# Nanobody Recognition of an Antitoxin-Family Protein from Pseudoalteromonas

The target is an antitoxin Xre/MbcA/ParS-like toxin-binding domain-containing protein from Pseudoalteromonas; the sequence shown may be one domain of it. Proteins of this family typically form the antitoxin half of a toxin–antitoxin pair.

Target sequence: MSNSTFQLDFLYIVTNGKLSKYSSPLEEINYVEKGVNTEVLEAISKLLKWELGLVANIIGVKKSSLLRKSTKLLNKKVSENAIEITKLSEFGLNYFGNIDNWNHWLNTPNLNFEGQPPLRVIDKIRGRELIRGVIHRLKYGYTA

The site combines helices and loops. Helical Phe10, Ile13, Ala43, Leu47, Leu93 and Ile99 offer greasy surface, with Tyr12, Lys46, Asn94 and Asp100 among them. The loops add Asn3, Ser4, Phe6, Gln7, Leu8, Asn16, Lys18, Lys49, Gly97 and Asn98. It is thus a largely nonpolar surface edged with polar groups and lysines.

The binder is a nanobody of 112 residues, numbered sequentially along the chain rather than by an antibody scheme.

Starting design: EVQLVESGGGLVQAGGSLRLSCVASGIISSNYFMAWYRQPPGNERDWVATIYGDTTFYADSVKGRFTVSRDNAKNTLYLQMNSLEPEDTATYYCWDHNRKIWGQGTLVTVSS

The modelling finds no trustworthy placement for this starting design on the target. These verdicts on binding are calculated from predicted structures, not measured at the bench. Each design below is compared with the current lead, the best-ranked design so far.

1. H97N replaces a histidine in CDR3, the third binding loop. The design ranks better and becomes the current lead. His97 has no reliable placement to compare, but Asn97 rests against target Leu8 and its side chain hydrogen-bonds to that residue's backbone. A plausible reason is that the small amide can satisfy a polar backbone group beside a greasy side chain.

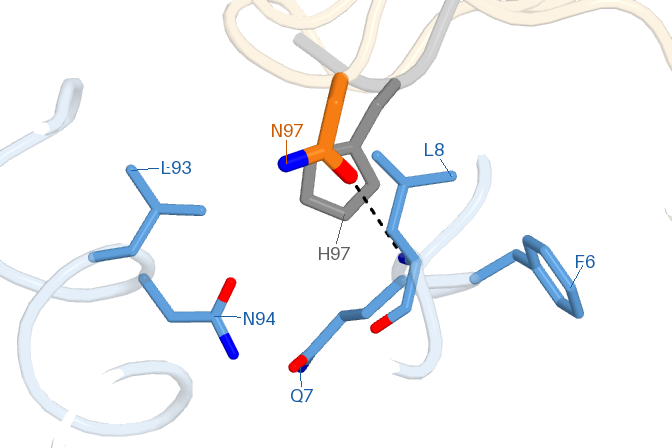
H97N in CDR3, with the old side chain gray, the new one orange and target residues including Leu8 and Phe6 blue. Only one of the repeated predictions is pictured each time, with dashes for its possible hydrogen bonds; the text follows the consensus of the predictions, so the two can differ.

2. N98D changes the next CDR3 residue, swapping a neutral amide for a negatively charged carboxylate. The design ranks worse, and the current lead stands. Binder Asn98 makes only marginal contact with target Gly97, while the aspartate version has no dependable pose. So slight a contact does not explain the loss.

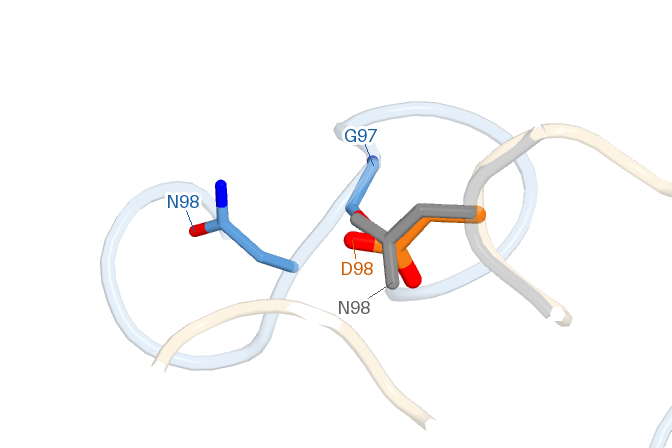
N98D, laid onto the earlier design's pose, near target Gly97 and Asn98.

3. Y52F/T55V/N98D joins two substitutions in CDR2, the second binding loop, to the aspartate at 98. Predicted affinity falls heavily, and the lead is unchanged. In the lead, Tyr52 lies against target Lys49 and Ile99, and Thr55 against Lys46; no reliable pose remains to show what replaces them. Phenylalanine lacks tyrosine's hydroxyl, which may matter, but the three changes cannot be separated here.

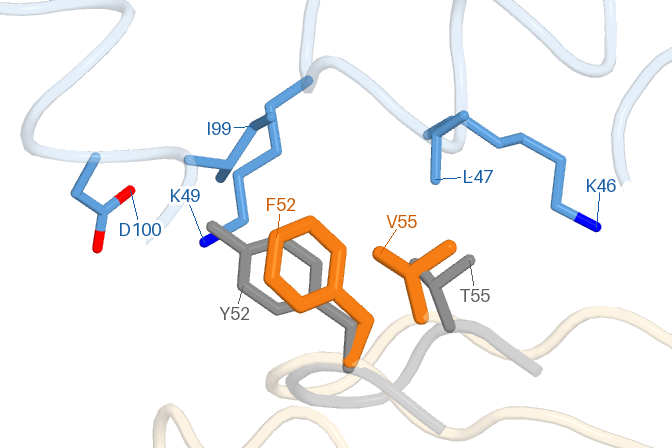
Y52F and T55V in CDR2, facing target Lys46, Lys49 and Ile99.

4. Y52W places a larger aromatic at the same CDR2 position. This is a large predicted loss, so Tyr52 stays. The tyrosine's contacts with target Lys49 and Ile99 are no longer seen in any trustworthy pose. Tryptophan's bulk may fit poorly here, an inference from size alone.

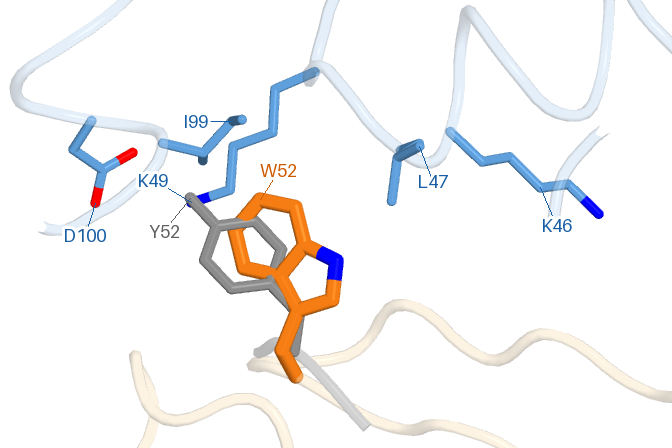
Y52W in CDR2, with target Lys49 and Ile99 nearby.

5. F57Y adds a single hydroxyl to a CDR2 phenylalanine. The design ranks far worse, and the lead holds. Phe57 sits against target Ile13, Lys46 and Leu47, a mostly nonpolar setting. The likely problem is the added polar group, though without a dependable pose its surroundings cannot be examined.

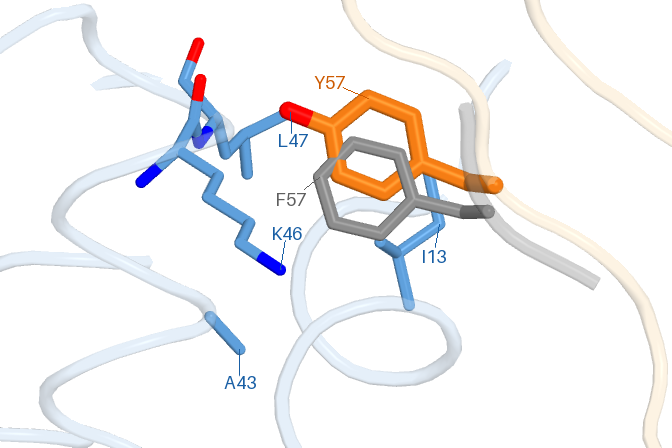
F57Y in CDR2, beside target Ile13, Ala43, Lys46 and Leu47.

6. I101H exchanges a greasy CDR3 side chain for a polar ring. The ranking is essentially level, and the lead is retained. Ile101 only grazes target Met1 and Ser2, and His101 has no lasting contact. Elsewhere, binder Thr50 gains contact with target Ile13 and Trp95 with Gln7. A position so lightly engaged probably has little to lose.

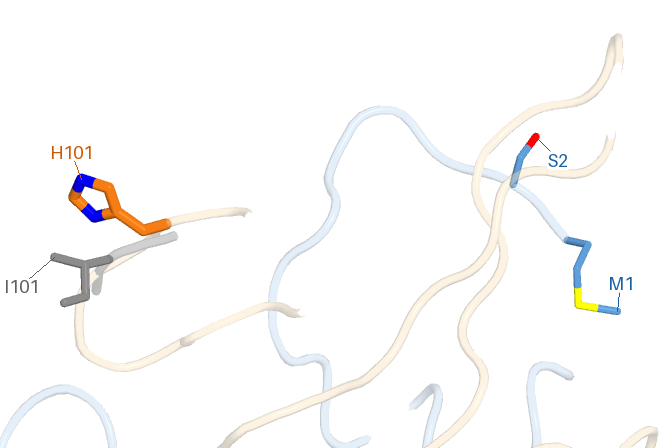
I101H in CDR3, near target Met1 and Ser2.

7. F33L trims an aromatic ring to a smaller aliphatic chain in CDR1, the first binding loop. It brings a predicted gain and becomes the current lead. Phe33 touches target Leu8, Phe10, Leu47, Leu93 and Ile99; Leu33 keeps only Leu8, Phe10 and Leu93. The side chain remains suitably nonpolar, but the shorter list of contacts does not explain the improvement.

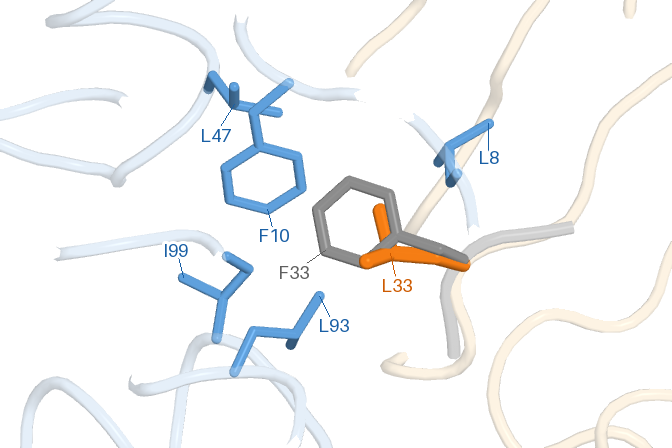
F33L in CDR1, among target Leu8, Phe10, Leu47, Leu93 and Ile99.

8. N31Y/N97F/K100S alters one CDR1 and two CDR3 positions. Predicted affinity drops sharply, and all three residues remain as they were in the lead. Asn97 had supplied the hydrogen bond to the backbone of target Leu8, which a phenylalanine side chain cannot make. Asn31 and Lys100 had only light contacts, the latter spread from target Asn3 to Asn94. Losing the Asn97 bond may contribute, but the combination isolates no cause.

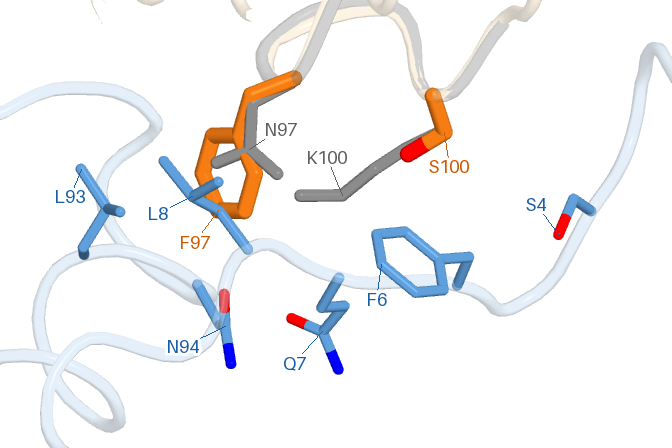
N97F and K100S, laid onto the earlier design's pose, around target Phe6, Gln7, Leu8 and Asn94.

9. S30E/T55V adds a negative charge in CDR1 and a nonpolar side chain in CDR2. The design ranks better, and both substitutions enter the current lead. Residue 30 has no stable target contact before or after, while Val55 keeps Thr55's place against target Lys46. Binder Asn31 also comes to rest on target Asn98. These modest changes do not reveal which substitution helps.

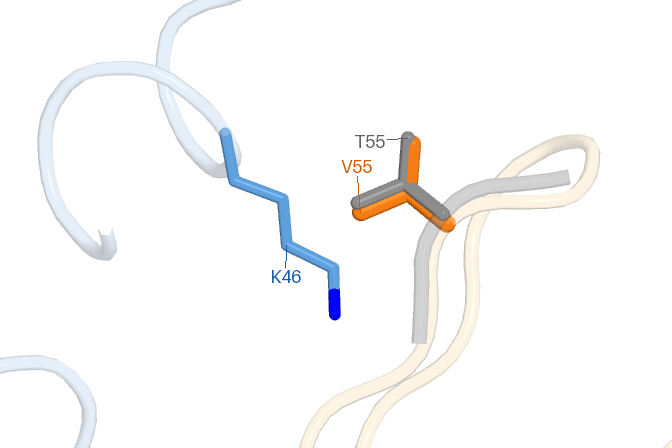
T55V in CDR2, beside target Lys46.

10. Y32N/Y52G/N98D changes all three binding loops. The result is a predicted gain, and the trio is carried forward. Tyr52 had bonded through its side chain to the backbones of target Lys46 and Leu47 and covered Leu47, Lys49 and Ile99; Gly52 keeps just a bond from its own backbone to Lys49. Asp98 lies against target Asn98, where binder Asn98 had bonded to the backbone of Gly97. Residue 32 touches nothing steadily in either form. Binder Asn31 now meets target Asp100 instead of Asn98, and Lys100 meets Gln7, while Leu33 loses Leu93 and Thr56 its backbone bond to Lys46. The contacts do not account for the gain, and no substitution can be credited alone.

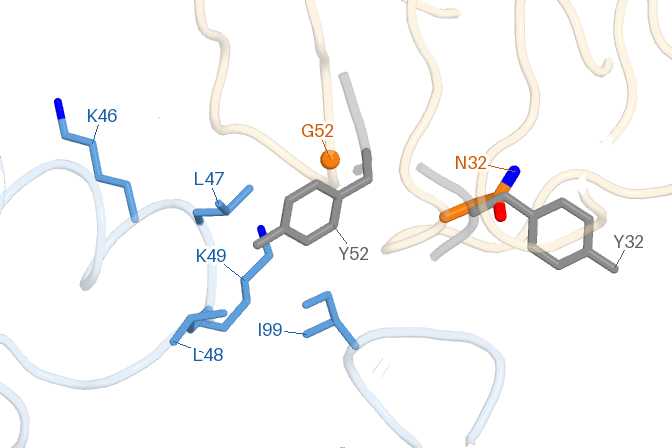
Y52G and Y32N, near target Lys46, Leu47, Lys49 and Ile99.

11. N31V/F57L/D98S again touches all three loops. The design ranks far worse, leaving the lead unaltered. Asn31 hydrogen-bonds to target Asp100 and lies against Lys49; Val31 still touches Asp100, and now Asn98, but its side chain cannot form that bond. Leu57 keeps all of Phe57's neighbors, and Ser98 bonds to the backbone of Gly97. Binder Asp46 and Asp60 gain hydrogen bonds to target Tyr12 and Asn16, while Lys100 leaves Gln7. The lost bond to Asp100 is a possible factor, not an isolated one.

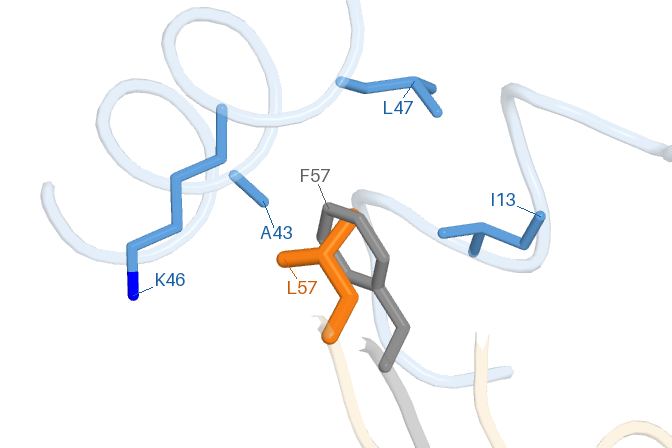
F57L in CDR2, beside target Ile13, Ala43, Lys46 and Leu47.

12. G52N gives the CDR2 glycine a small polar side chain. Predicted affinity falls steeply, and Gly52 remains. The glycine's backbone bond to target Lys49 gives way to a side-chain bond to the backbone of Leu47, and binder Lys100 loses its contact with Gln7. One hydrogen bond replaces another, so the contacts alone hardly explain so large a drop.

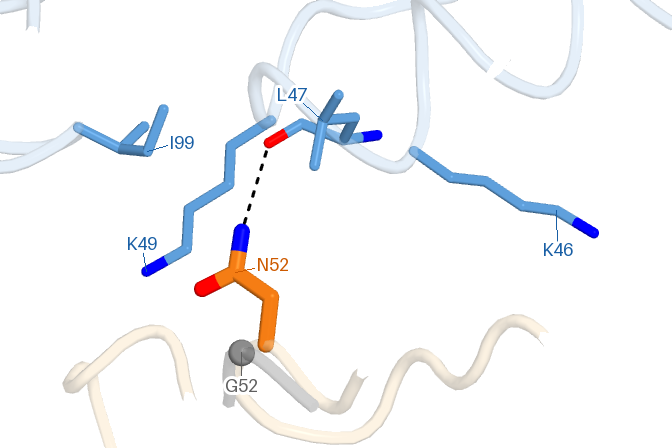
G52N in CDR2, facing target Lys46, Leu47, Lys49 and Ile99.

13. W95Y/K100S alters two CDR3 residues. A large predicted loss follows, and the lead keeps both originals. Trp95 rests on target Phe6 and Leu8, and Lys100 on Gln7; neither replacement has a reliable placement. Tyrosine is smaller and more polar than tryptophan, which may suit this greasy patch less well, but the serine change is not separated from it.

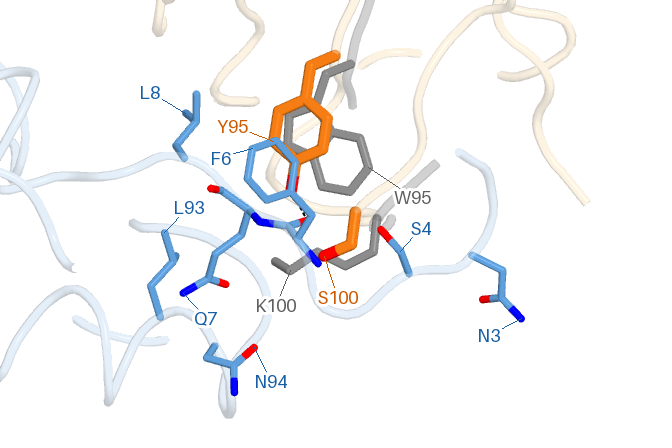
W95Y and K100S in CDR3, around target Phe6, Gln7 and Leu8.

14. L33F/G52Y/V55T restores three earlier side chains within the newer background. The design ranks far worse, and the lead stays put. Phe33 regains target Leu47 and Leu93, Tyr52 again covers Lys49 and Ile99, and Thr55 still meets Lys46. Yet binder Asn31 loses Asp100, and both Tyr37 and Trp95 lose Leu8. These losses may offset the local gains, though they do not settle which substitution is responsible.

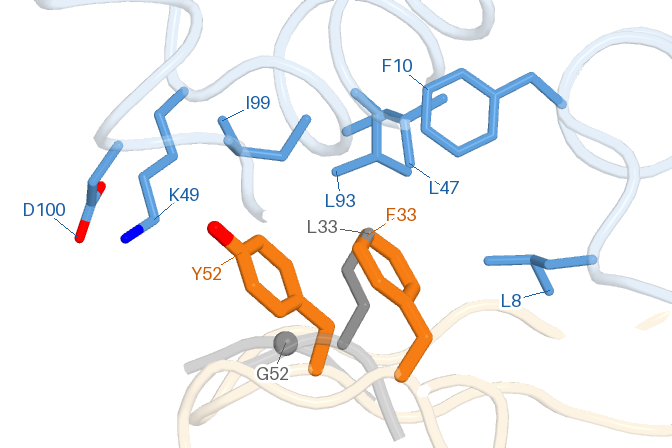
L33F and G52Y, near target Leu8, Phe10, Leu47, Lys49, Leu93 and Ile99.

15. F57L tests the CDR2 leucine on its own. The design ranks worse, and Phe57 is kept. Leucine holds on to target Ala43, Lys46 and Leu47 but gives up Ile13, despite new hydrogen bonds from binder Asp46 to Tyr12 and from the backbone of Asp60 to Asn16. Leucine's smaller, non-aromatic side chain probably fills this greasy pocket less well.

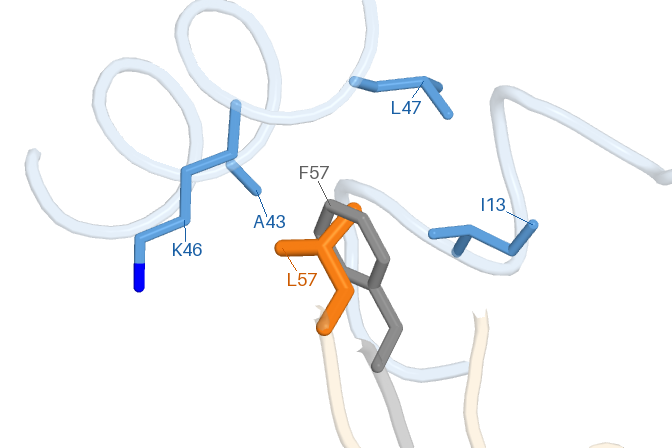
F57L as a single substitution, beside target Ile13, Ala43, Lys46 and Leu47.

16. L33M/G52R/V55E puts a flexible nonpolar chain in CDR1 and two charged residues in CDR2. The design ranks better, and all three substitutions join the current lead. Met33 keeps target Leu8, Phe10 and Ile99 and adds Leu47 and Leu93. The side chain of Arg52 bonds to the backbones of Lys46 and Leu47 and lies along Lys49, while Glu55 stays against Lys46. Glutamate's negative charge plausibly suits that lysine, but credit for the gain remains shared.

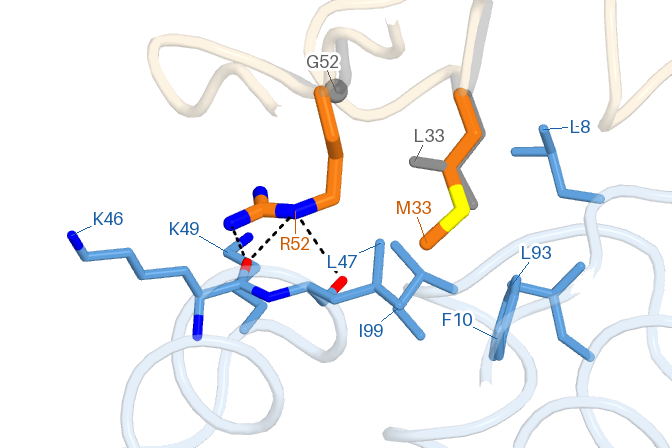
L33M and G52R, among target Leu8, Phe10, Lys46, Leu47, Lys49, Leu93 and Ile99.

17. F57Y/W95S/D98N changes one CDR2 and two CDR3 positions. Predicted affinity falls heavily, and the lead is retained. Phe57 and Trp95 had covered target Ile13, Ala43, Lys46 and Leu47 on one side and Phe6 and Leu8 on the other; Asp98 had touched Asn98. No dependable pose survives. Small, polar serine is a weak substitute for tryptophan on a greasy surface, a likely but unisolated contribution.

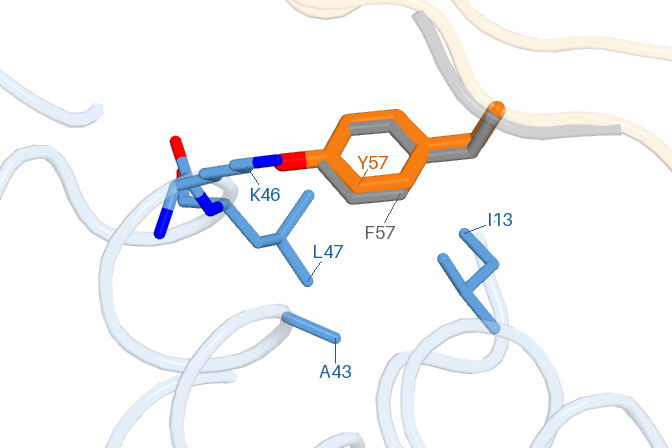
F57Y, laid onto the earlier design's pose, beside target Ile13, Ala43, Lys46 and Leu47.

18. F57L/W95E/D98N revisits the same three positions with different side chains. This too ranks far worse, so the lead is unchanged. The contacts of Phe57, Trp95 and Asp98 again lack a trustworthy replacement. A charged glutamate probably sits poorly against target Phe6 and Leu8, though the three effects remain entangled.

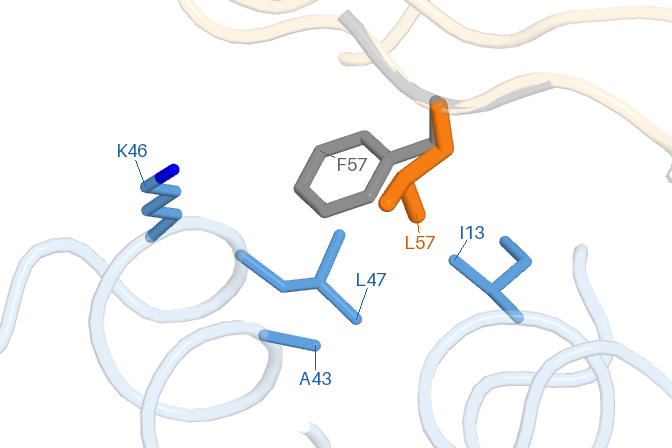
F57L, laid onto the earlier design's pose, beside target Ile13, Ala43, Lys46 and Leu47.

The overall best is therefore the design that took on L33M/G52R/V55E. It ranks far better than the starting design, and its interface is predicted with confidence.

Final design: EVQLVESGGGLVQAGGSLRLSCVASGIISENNMMAWYRQPPGNERDWVATIRGDETFYADSVKGRFTVSRDNAKNTLYLQMNSLEPEDTATYYCWDNDRKIWGQGTLVTVSS

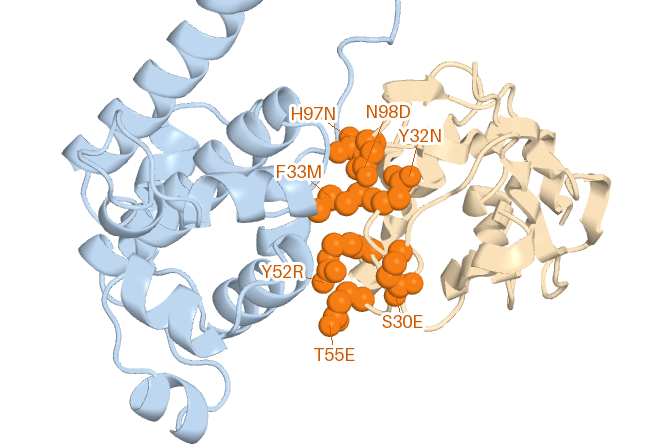
The whole final complex, with the target pale blue, the binder pale orange and side chains that differ from the start shown as orange spheres.

What this target wants, the predictions suggest, is nonpolar cover reinforced by a few well-placed polar contacts. Position 57 gives the clearest lesson: they favor phenylalanine against Ile13, Ala43, Lys46 and Leu47, since tyrosine and leucine each rank worse when tested alone. At 95, they favor tryptophan over Phe6 and Leu8; tyrosine, serine and glutamate all appear in losing designs, but never alone. Framework Tyr37, Trp47 and Trp102 extend this cover in the final model, though none is tested by substitution.

Position 33 wants a nonpolar side chain. Leucine outranks phenylalanine in the direct test, and methionine belongs to the final combination, so covering more residues is not by itself a guide. At 97, asparagine is favored over histidine for its hydrogen bond to the backbone of Leu8; phenylalanine there appears only in a losing combination. Asn31 is worth keeping for its bond to Asp100, with the same caution about tyrosine and valine.

Position 52 depends on its surroundings. Tryptophan fails in place of tyrosine, and asparagine in place of glycine, yet glycine and later arginine arrive in improved combinations. Arginine's bonds to the backbones of Lys46 and Leu47 make it the present choice, not a proven rule. Glutamate at 55 is a reasonable partner for Lys46, but its effect is not isolated. Aspartate at 98 ranks worse alone in an early background and better within a later combination, so it should be judged in context.

The predictions therefore favor keeping Phe57, Trp95 and Asn97 while exploring elsewhere. They advise against adding polarity at 57, and more tentatively against polar or charged replacements at 95 or removing Lys100, whose change to serine occurs only in losing combinations. Position 101 appears more forgiving, with histidine ranking about level with isoleucine.